Substitutions in an antibody Fv against ribosomal protein uS9

The starting design is an antibody Fv modelled against small ribosomal subunit protein uS9 from Exiguobacterium sp. Its VH domain rests on a target helix, while VL reaches the neighboring loops. All structures and binding outcomes here come from computation, not experiment.

Target sequence: MADVRYYGTGRRKHSVARVHLVAGDGKVVVNGRDISEYFGHETLIMMAKSPLVLTETEGKYDVIVNVNGGGYTGQAGAIRHGVSRALLQADPEFRPSLKEKGFLTRDARMKERKKYGLKAARRAPQFSKR

Starting design: VH: EVQLVQSGAEVKKPGESLKISCKGSGYDFTTYRIGWVRQMPGKGLEWMGMIHPPYGWIYYSEKFKVQVTISADKSISTAYLQWSSLKASDTAMYYCARSPPGKSDKFDYWGQGTLVTVSS VL: DIVMTQTPLSLSVTPGQPASISCRSSQSLLRSDGRTYLHWYLQKPGQSPQLLIYEVSNRASGVPDRFSGSGSGTDFTLKISRVEAEDVGVYYCMQKVLGTATFGQGTKVEIK

In silico complex, binder last:
Amino acid sequence: MADVRYYGTGRRKHSVARVHLVAGDGKVVVNGRDISEYFGHETLIMMAKSPLVLTETEGKYDVIVNVNGGGYTGQAGAIRHGVSRALLQADPEFRPSLKEKGFLTRDARMKERKKYGLKAARRAPQFSKR
Amino acid sequence: EVQLVQSGAEVKKPGESLKISCKGSGYDFTTYRIGWVRQMPGKGLEWMGMIHPPYGWIYYSEKFKVQVTISADKSISTAYLQWSSLKASDTAMYYCARSPPGKSDKFDYWGQGTLVTVSS
Amino acid sequence: DIVMTQTPLSLSVTPGQPASISCRSSQSLLRSDGRTYLHWYLQKPGQSPQLLIYEVSNRASGVPDRFSGSGSGTDFTLKISRVEAEDVGVYYCMQKVLGTATFGQGTKVEIK
């Protein structure tokens, strides 16, 4: 457990988040800053952390995020998507709950990422929960 | 000092509505999930569902998701279990229990129970 | 849903003697985080249930060390090394793997 690291890339509108989950006690760091410092609004903090709350893992991992592009709302959504994909790497049994809440769905305009072979869950299952 | 205090016993007729409550105190209500558990007379425990108050997420057992409504009011640290039309088969003891954050797989504190009797 | 099966459903024990209760799940309760999501509760006569053991083998606060839990995967056991009069009641195992929870049928423990 000590050296286990899970990774996910998330996208929302023009925002891209690169997410690492490491064993820890629930710290969430965005671009080198605590998430509450990075996002000034509780709604955005809740959005970004919602996959951890949904899967009951928020006290099990530290979350390290590098995010760029778009506004804060798009970035919070990209983080949610990236955290969700990293959680799937940690435990595939999270898929039903994450899918049900639509946390595995990405923006259909992610054409550049598909072109370079960046991989996420397949799209067909993503739409069954919407 | 953690407490979950449930509303008092109810005697109802079939077809009537009912809303019972579970008030949490001695802890931060918004950081815990609240589950509801049914125990029919002489029977075992049945998990009915759970609510996570800050997000408003509600998880129902398939058996109960059409039969009851779970809700919460964070401003008064209270969770609710509600029927729109009671049946005689709803006669049971109903418990609320809380599930801690980060280890929310268990029910660490339970309410005293609310006895609901539905008879013609 | 994950089915939880307890055996025996009823147990009559002479005070001071050991007791053993089995709980089996229809699928593994081990998750990829290395944790096993199996808990035990005791409901004493006329009382609310109370947490006894969580995650297979961890005693809840205030639970005497005569209670122990063991097992893995799909097969779990609760043991009481020496049953006392205050241990009378119904014991339930519960799984809480993401989403929903399921209780076993209960095992009633009585004193002879």

Numbering is sequential along each chain. In CDR-H2, VH His52, Tyr55 and Trp57 gather around target Val53. VH Arg33 and VL Lys96 form salt bridges with target Glu56, which also lies near the like charge of VH Asp105. In CDR-L1, VL Arg31 and Ser32 meet target Asp91, while VL Asp33 and Tyr37 engage target Lys60. This design is the initial running best.

VH Arg33→Lys has an unfavorable predicted effect on binding. Arginine pairs with target Glu56, whereas the lysine mutant cannot be placed reliably. Positive charge alone seems insufficient, perhaps because arginine reaches farther and offers more hydrogen bonds. Arginine stays.

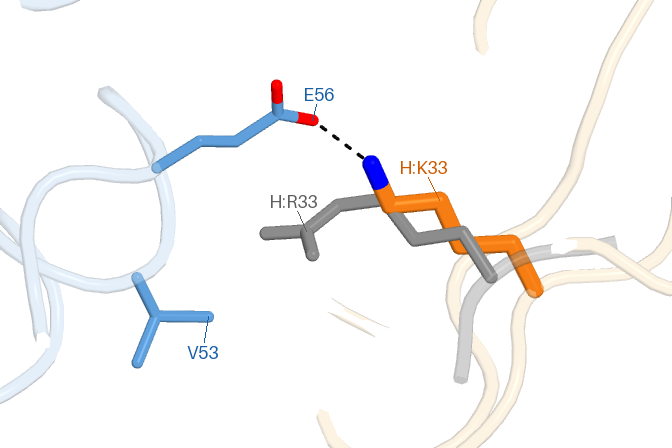
VH Arg33→Lys near target Val53 and Glu56, with the old side chain gray, the new one orange and target residues blue. Throughout, dashed lines are the polar contacts of just the one model drawn; the description keeps to bonds found in a majority of the models.

With VH Trp57→Asn, the complex is expected to form far less readily. Tryptophan lies against target Ser50, Val53, Leu54, Lys101 and Phe103, and the mutant has no dependable pose. A small polar amide probably cannot cover this largely nonpolar patch, and it is discarded.

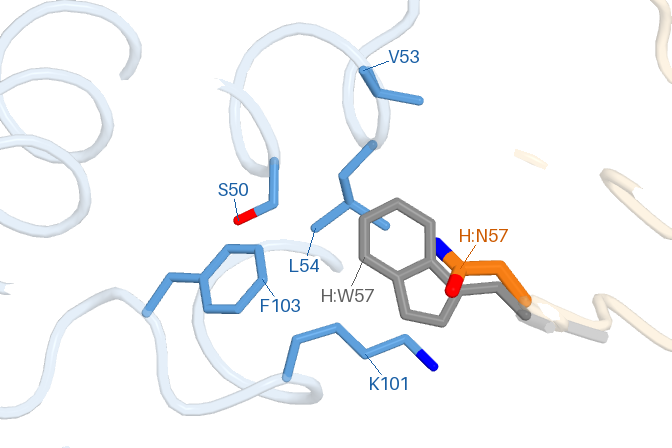
VH Trp57→Asn laid onto the earlier pose, with target Ser50, Val53, Leu54, Lys101 and Phe103.

In the VH Pro54→Gly mutant, the modelled hold on the target is stronger. Both residues only graze target Met46, but target Glu58 gains a salt bridge with VH Arg33 and a hydrogen bond with the VH Gly102 backbone. Glycine's flexibility may let the surrounding loops settle more favorably. This mutant becomes the running best.

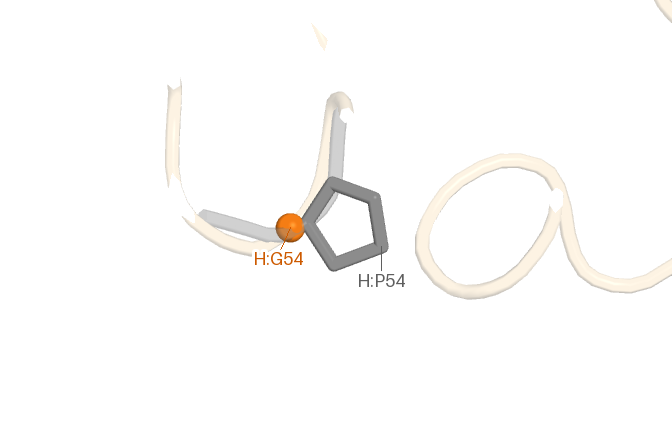
VH Pro54→Gly, with no target residue close enough to draw.

Predicted affinity for VL Leu98→Ile is about level with the running best. Packing moves from target Glu93 to Phe94, and VL Arg31 loses its salt bridge with target Asp91. These changes may offset each other, and leucine is retained.

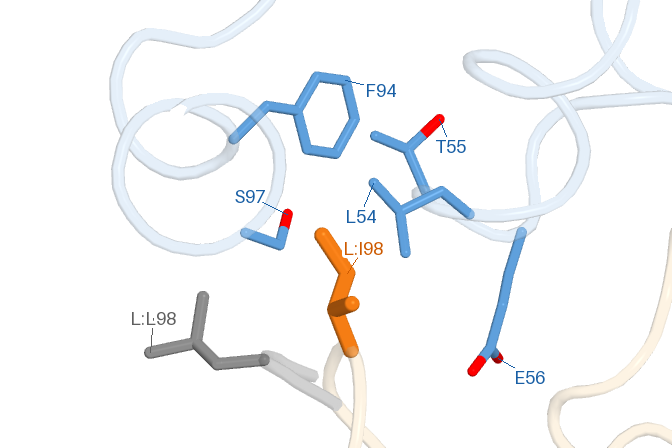
VL Leu98→Ile near target Leu54, Thr55, Glu56 and Phe94, with the old binder laid onto the new pose.

VH Ile58→Glu has essentially no computed effect on binding. Neither side chain keeps a steady contact with the target, which probably explains why the added charge matters little. It is not carried forward.

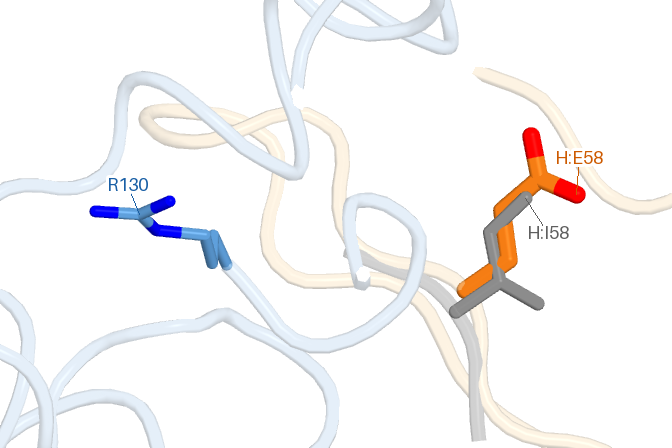
VH Ile58→Glu with target Arg130.

If the binder undergoes VH Tyr55→Arg, its complex is predicted to form far less readily. Tyrosine rests on target Met46, Ser50 and Val53 and hydrogen-bonds to the Met46 backbone. Arginine leaves the pose uncertain, suggesting that a flexible, charged chain replaces the ring poorly. Tyrosine stays.

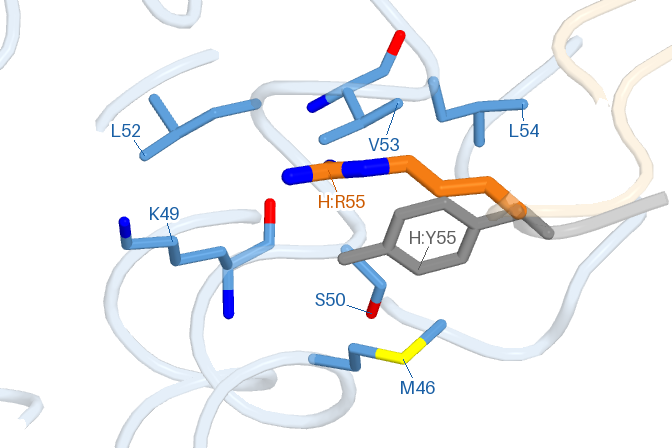
VH Tyr55→Arg laid onto the earlier pose, near target Met46, Lys49, Ser50 and Val53.

In the VH Tyr55→Met mutant, the predicted hold is far weaker. Methionine touches the same target residues but cannot keep the backbone hydrogen bond. The pose shifts, bringing VH Lys103 against target Gly59 and breaking the bridge from VH Arg33 to target Glu58. Nonpolar contact alone appears insufficient, and the mutant is dropped.

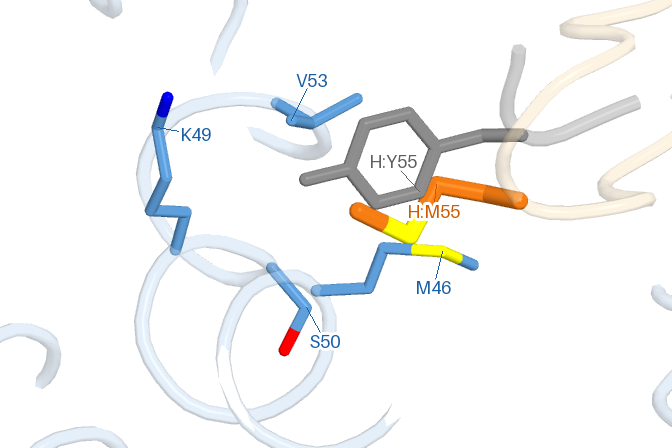
VH Tyr55→Met with target Met46, Lys49, Ser50 and Val53.

Computed affinity for VH Arg33→Phe falls far below the running best. Arginine now hydrogen-bonds to the backbone of target Val53 and pairs with target Glu58. A phenyl ring can do neither, which may be why no trustworthy pose emerges. Arginine is kept.

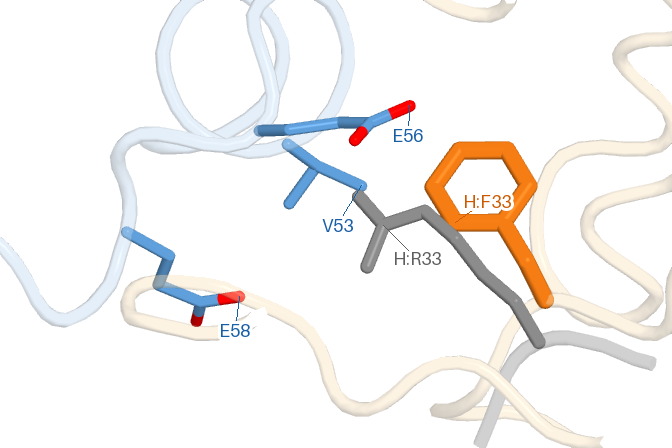
VH Arg33→Phe with target Val53, Glu56 and Glu58.

VH Ser104→Gln has a roughly neutral predicted effect. Serine only brushes target Glu56, whereas glutamine leans on it and hydrogen-bonds to its backbone. The cost of ordering and desolvating a longer polar chain may cancel that gain, and serine remains.

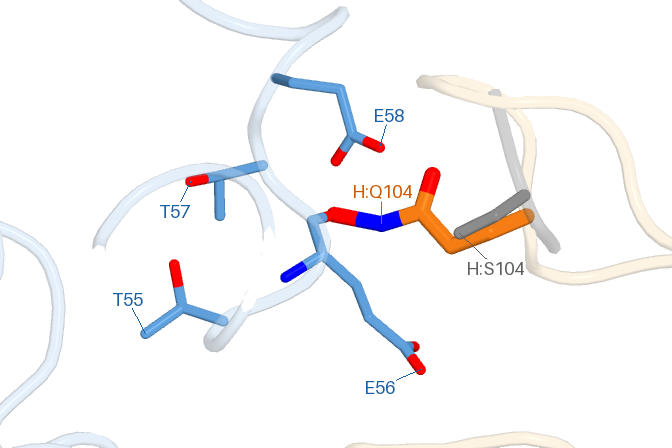
VH Ser104→Gln with target Thr55, Glu56, Thr57 and Glu58.

With VH Tyr55→Gln, the complex is expected to form much less readily. The mutant has no reliable placement and is set aside. Glutamine can form hydrogen bonds, but it presumably lacks the broad face that tyrosine lays on target Met46, Ser50 and Val53.

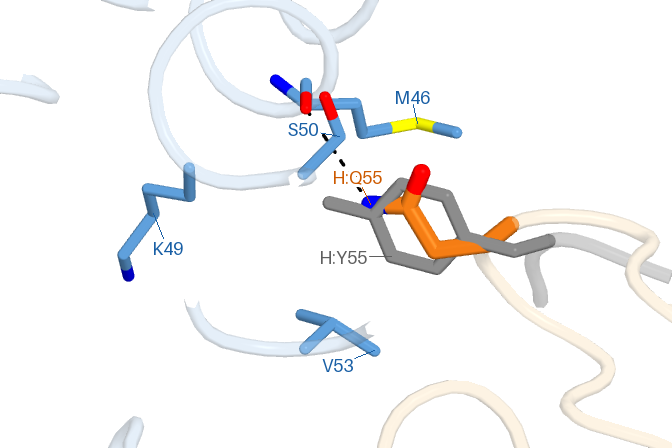
VH Tyr55→Gln with target Met46, Lys49, Ser50 and Val53.

In the VL Arg31→Asp mutant, the modelled hold is about unchanged. The salt bridge with target Asp91 gives way to a close approach of like charges, but aspartate pairs with target Lys60 in a shifted pose. That lysine also gains packing from VL Asp33 and loses its hydrogen bond with VL Tyr37. Having both charges nearby may make the reversal tolerable, though it is not adopted.

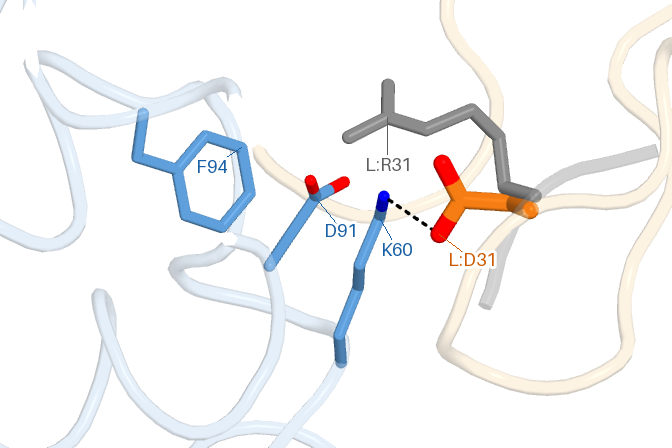
VL Arg31→Asp with target Lys60, Asp91 and Phe94.

Predicted affinity for VH Trp57→Phe rises far above the running best. Like tryptophan, phenylalanine contacts target Ser50, Val53, Leu54, Lys101 and Phe103, while the pose shifts and VH Lys103 meets target Gly59. These contacts hardly explain so large a gain, although the smaller ring may fit more snugly. The substitution joins VH Gly54 in the running best.

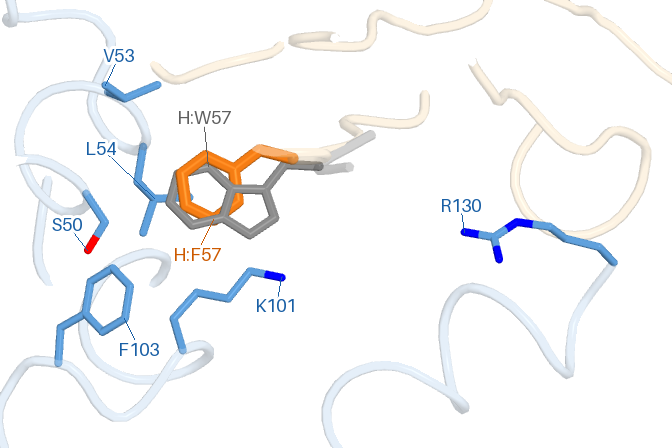
VH Trp57→Phe near target Ser50, Val53, Leu54, Lys101 and Phe103.

VL Arg31→Tyr has a favorable computed effect on binding. Salt bridges with target Asp91 and Glu93 are exchanged for packing against target Lys60, whose long aliphatic stem can suit a ring. As the pose shifts, target Glu56 loses its contacts with VH Arg33 and lies against VH Met50 and Tyr59. The hydrogen bond from VH Tyr59 moves from the backbone of target Leu54 to that of Val53. The benefit may therefore be spread across the interface, and this mutant becomes the running best.

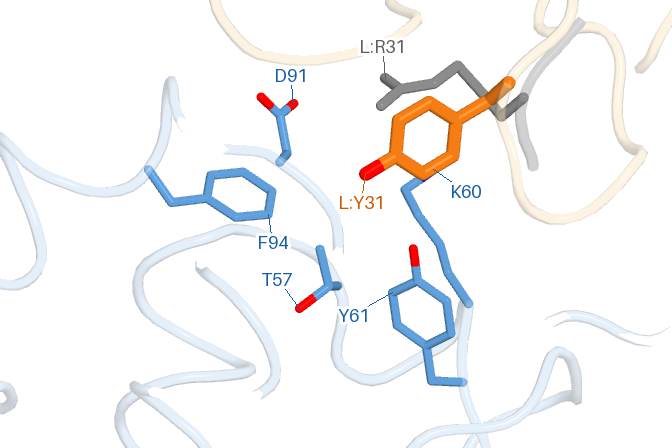
VL Arg31→Tyr near target Lys60, Tyr61 and Asp91, with the old binder laid onto the new pose.

After VH Tyr55→Lys, the complex is predicted to form far less readily, and its pose is uncertain. In the running best, tyrosine still covers target Met46, Ser50 and Val53 but no longer makes the backbone hydrogen bond. This suggests that the ring itself matters, and tyrosine is retained.

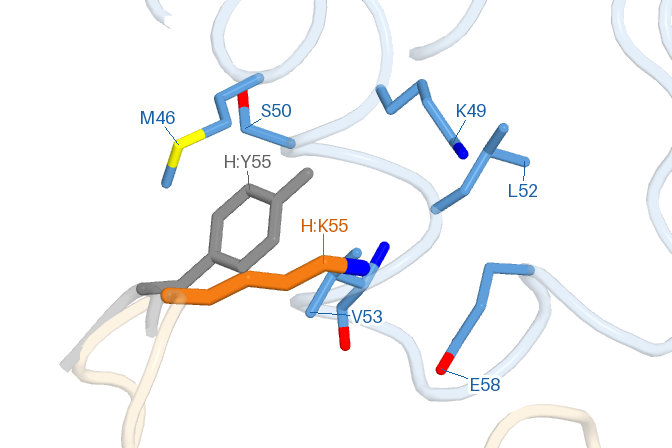
VH Tyr55→Lys laid onto the earlier pose, near target Met46, Lys49, Ser50 and Val53.

In the VL Asp33→Tyr mutant, the expected hold is weaker. Both residues touch target Lys60, and tyrosine also reaches target Tyr61. VH Arg33 regains its bridge to target Glu56, and VH Tyr59 engages target Leu54. However, VL Tyr31 loses its packing and VL Tyr37 its hydrogen bond with target Lys60, while VH Met50 leaves target Glu56. The larger ring seems to disrupt more than it adds, so aspartate stays.

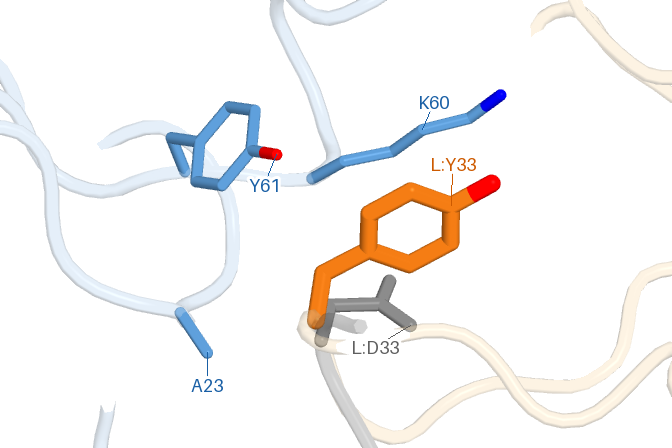
VL Asp33→Tyr with target Ala23, Lys60 and Tyr61.

Computed affinity for VL Ser32→Arg barely departs from the running best. A hydrogen bond to target Tyr61 is traded for one to the backbone of target Ala90 and a salt bridge with target Asp91. Competition from water may limit their value, and serine is kept.

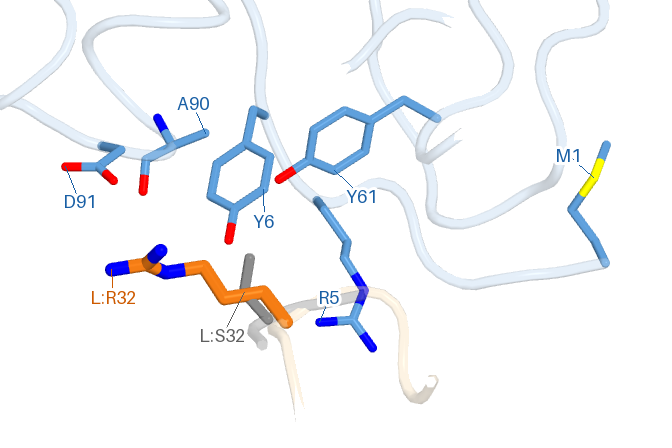
VL Ser32→Arg near target Tyr61, Ala90 and Asp91.

VL Leu98→His has no clear predicted effect on binding. Packing against target Phe94 gives way to a hydrogen bond with target Asp91. VH Tyr59 gains contact with target Leu54, and VL Tyr37 now rests on target Lys60 without hydrogen-bonding to it. The exchange appears even, and leucine remains.

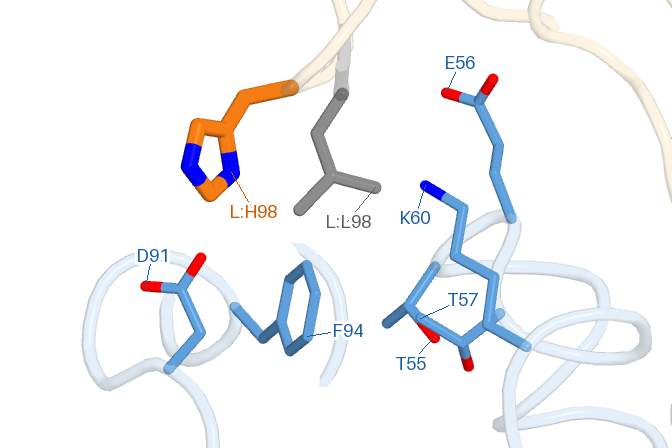
VL Leu98→His near target Lys60, Asp91 and Phe94.

The best design overall carries VH Pro54→Gly, VH Trp57→Phe and VL Arg31→Tyr. It is predicted to bind far better than the start, and its interface is modelled with confidence.

Final design: VH: EVQLVQSGAEVKKPGESLKISCKGSGYDFTTYRIGWVRQMPGKGLEWMGMIHPGYGFIYYSEKFKVQVTISADKSISTAYLQWSSLKASDTAMYYCARSPPGKSDKFDYWGQGTLVTVSS VL: DIVMTQTPLSLSVTPGQPASISCRSSQSLLYSDGRTYLHWYLQKPGQSPQLLIYEVSNRASGVPDRFSGSGSGTDFTLKISRVEAEDVGVYYCMQKVLGTATFGQGTKVEIK

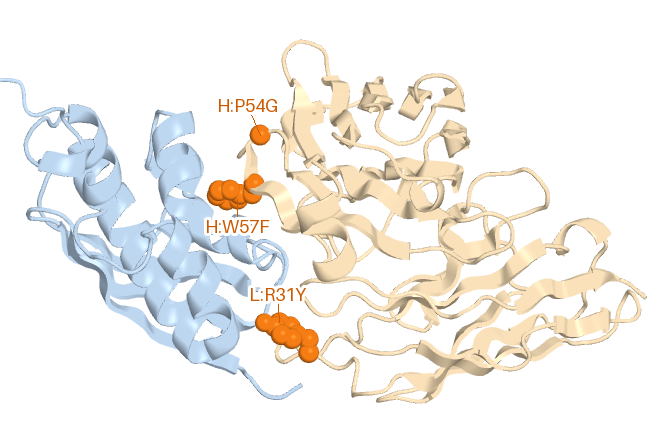
The whole final complex, with the target pale blue, the binder pale orange and the side chains that differ from the start as orange spheres.

Against this target, the predictions favor aromatic rings on the helix around target Val53: tyrosine at VH 55 and phenylalanine, in preference to tryptophan, at VH 57. They also favor glycine over proline at VH 54, and arginine at VH 33 to reach the target's Val53 backbone and acidic loop. Around target Lys60, they prefer tyrosine at VL 31 with aspartate kept at VL 33.

The substitutions tried at VH 58, VH 104, VL 32 and VL 98 make little predicted difference, even when they add polar contacts. The models argue against flexible, nonaromatic side chains at VH 55, a small polar residue at VH 57, lysine or phenylalanine at VH 33, and a bulky ring at VL 33.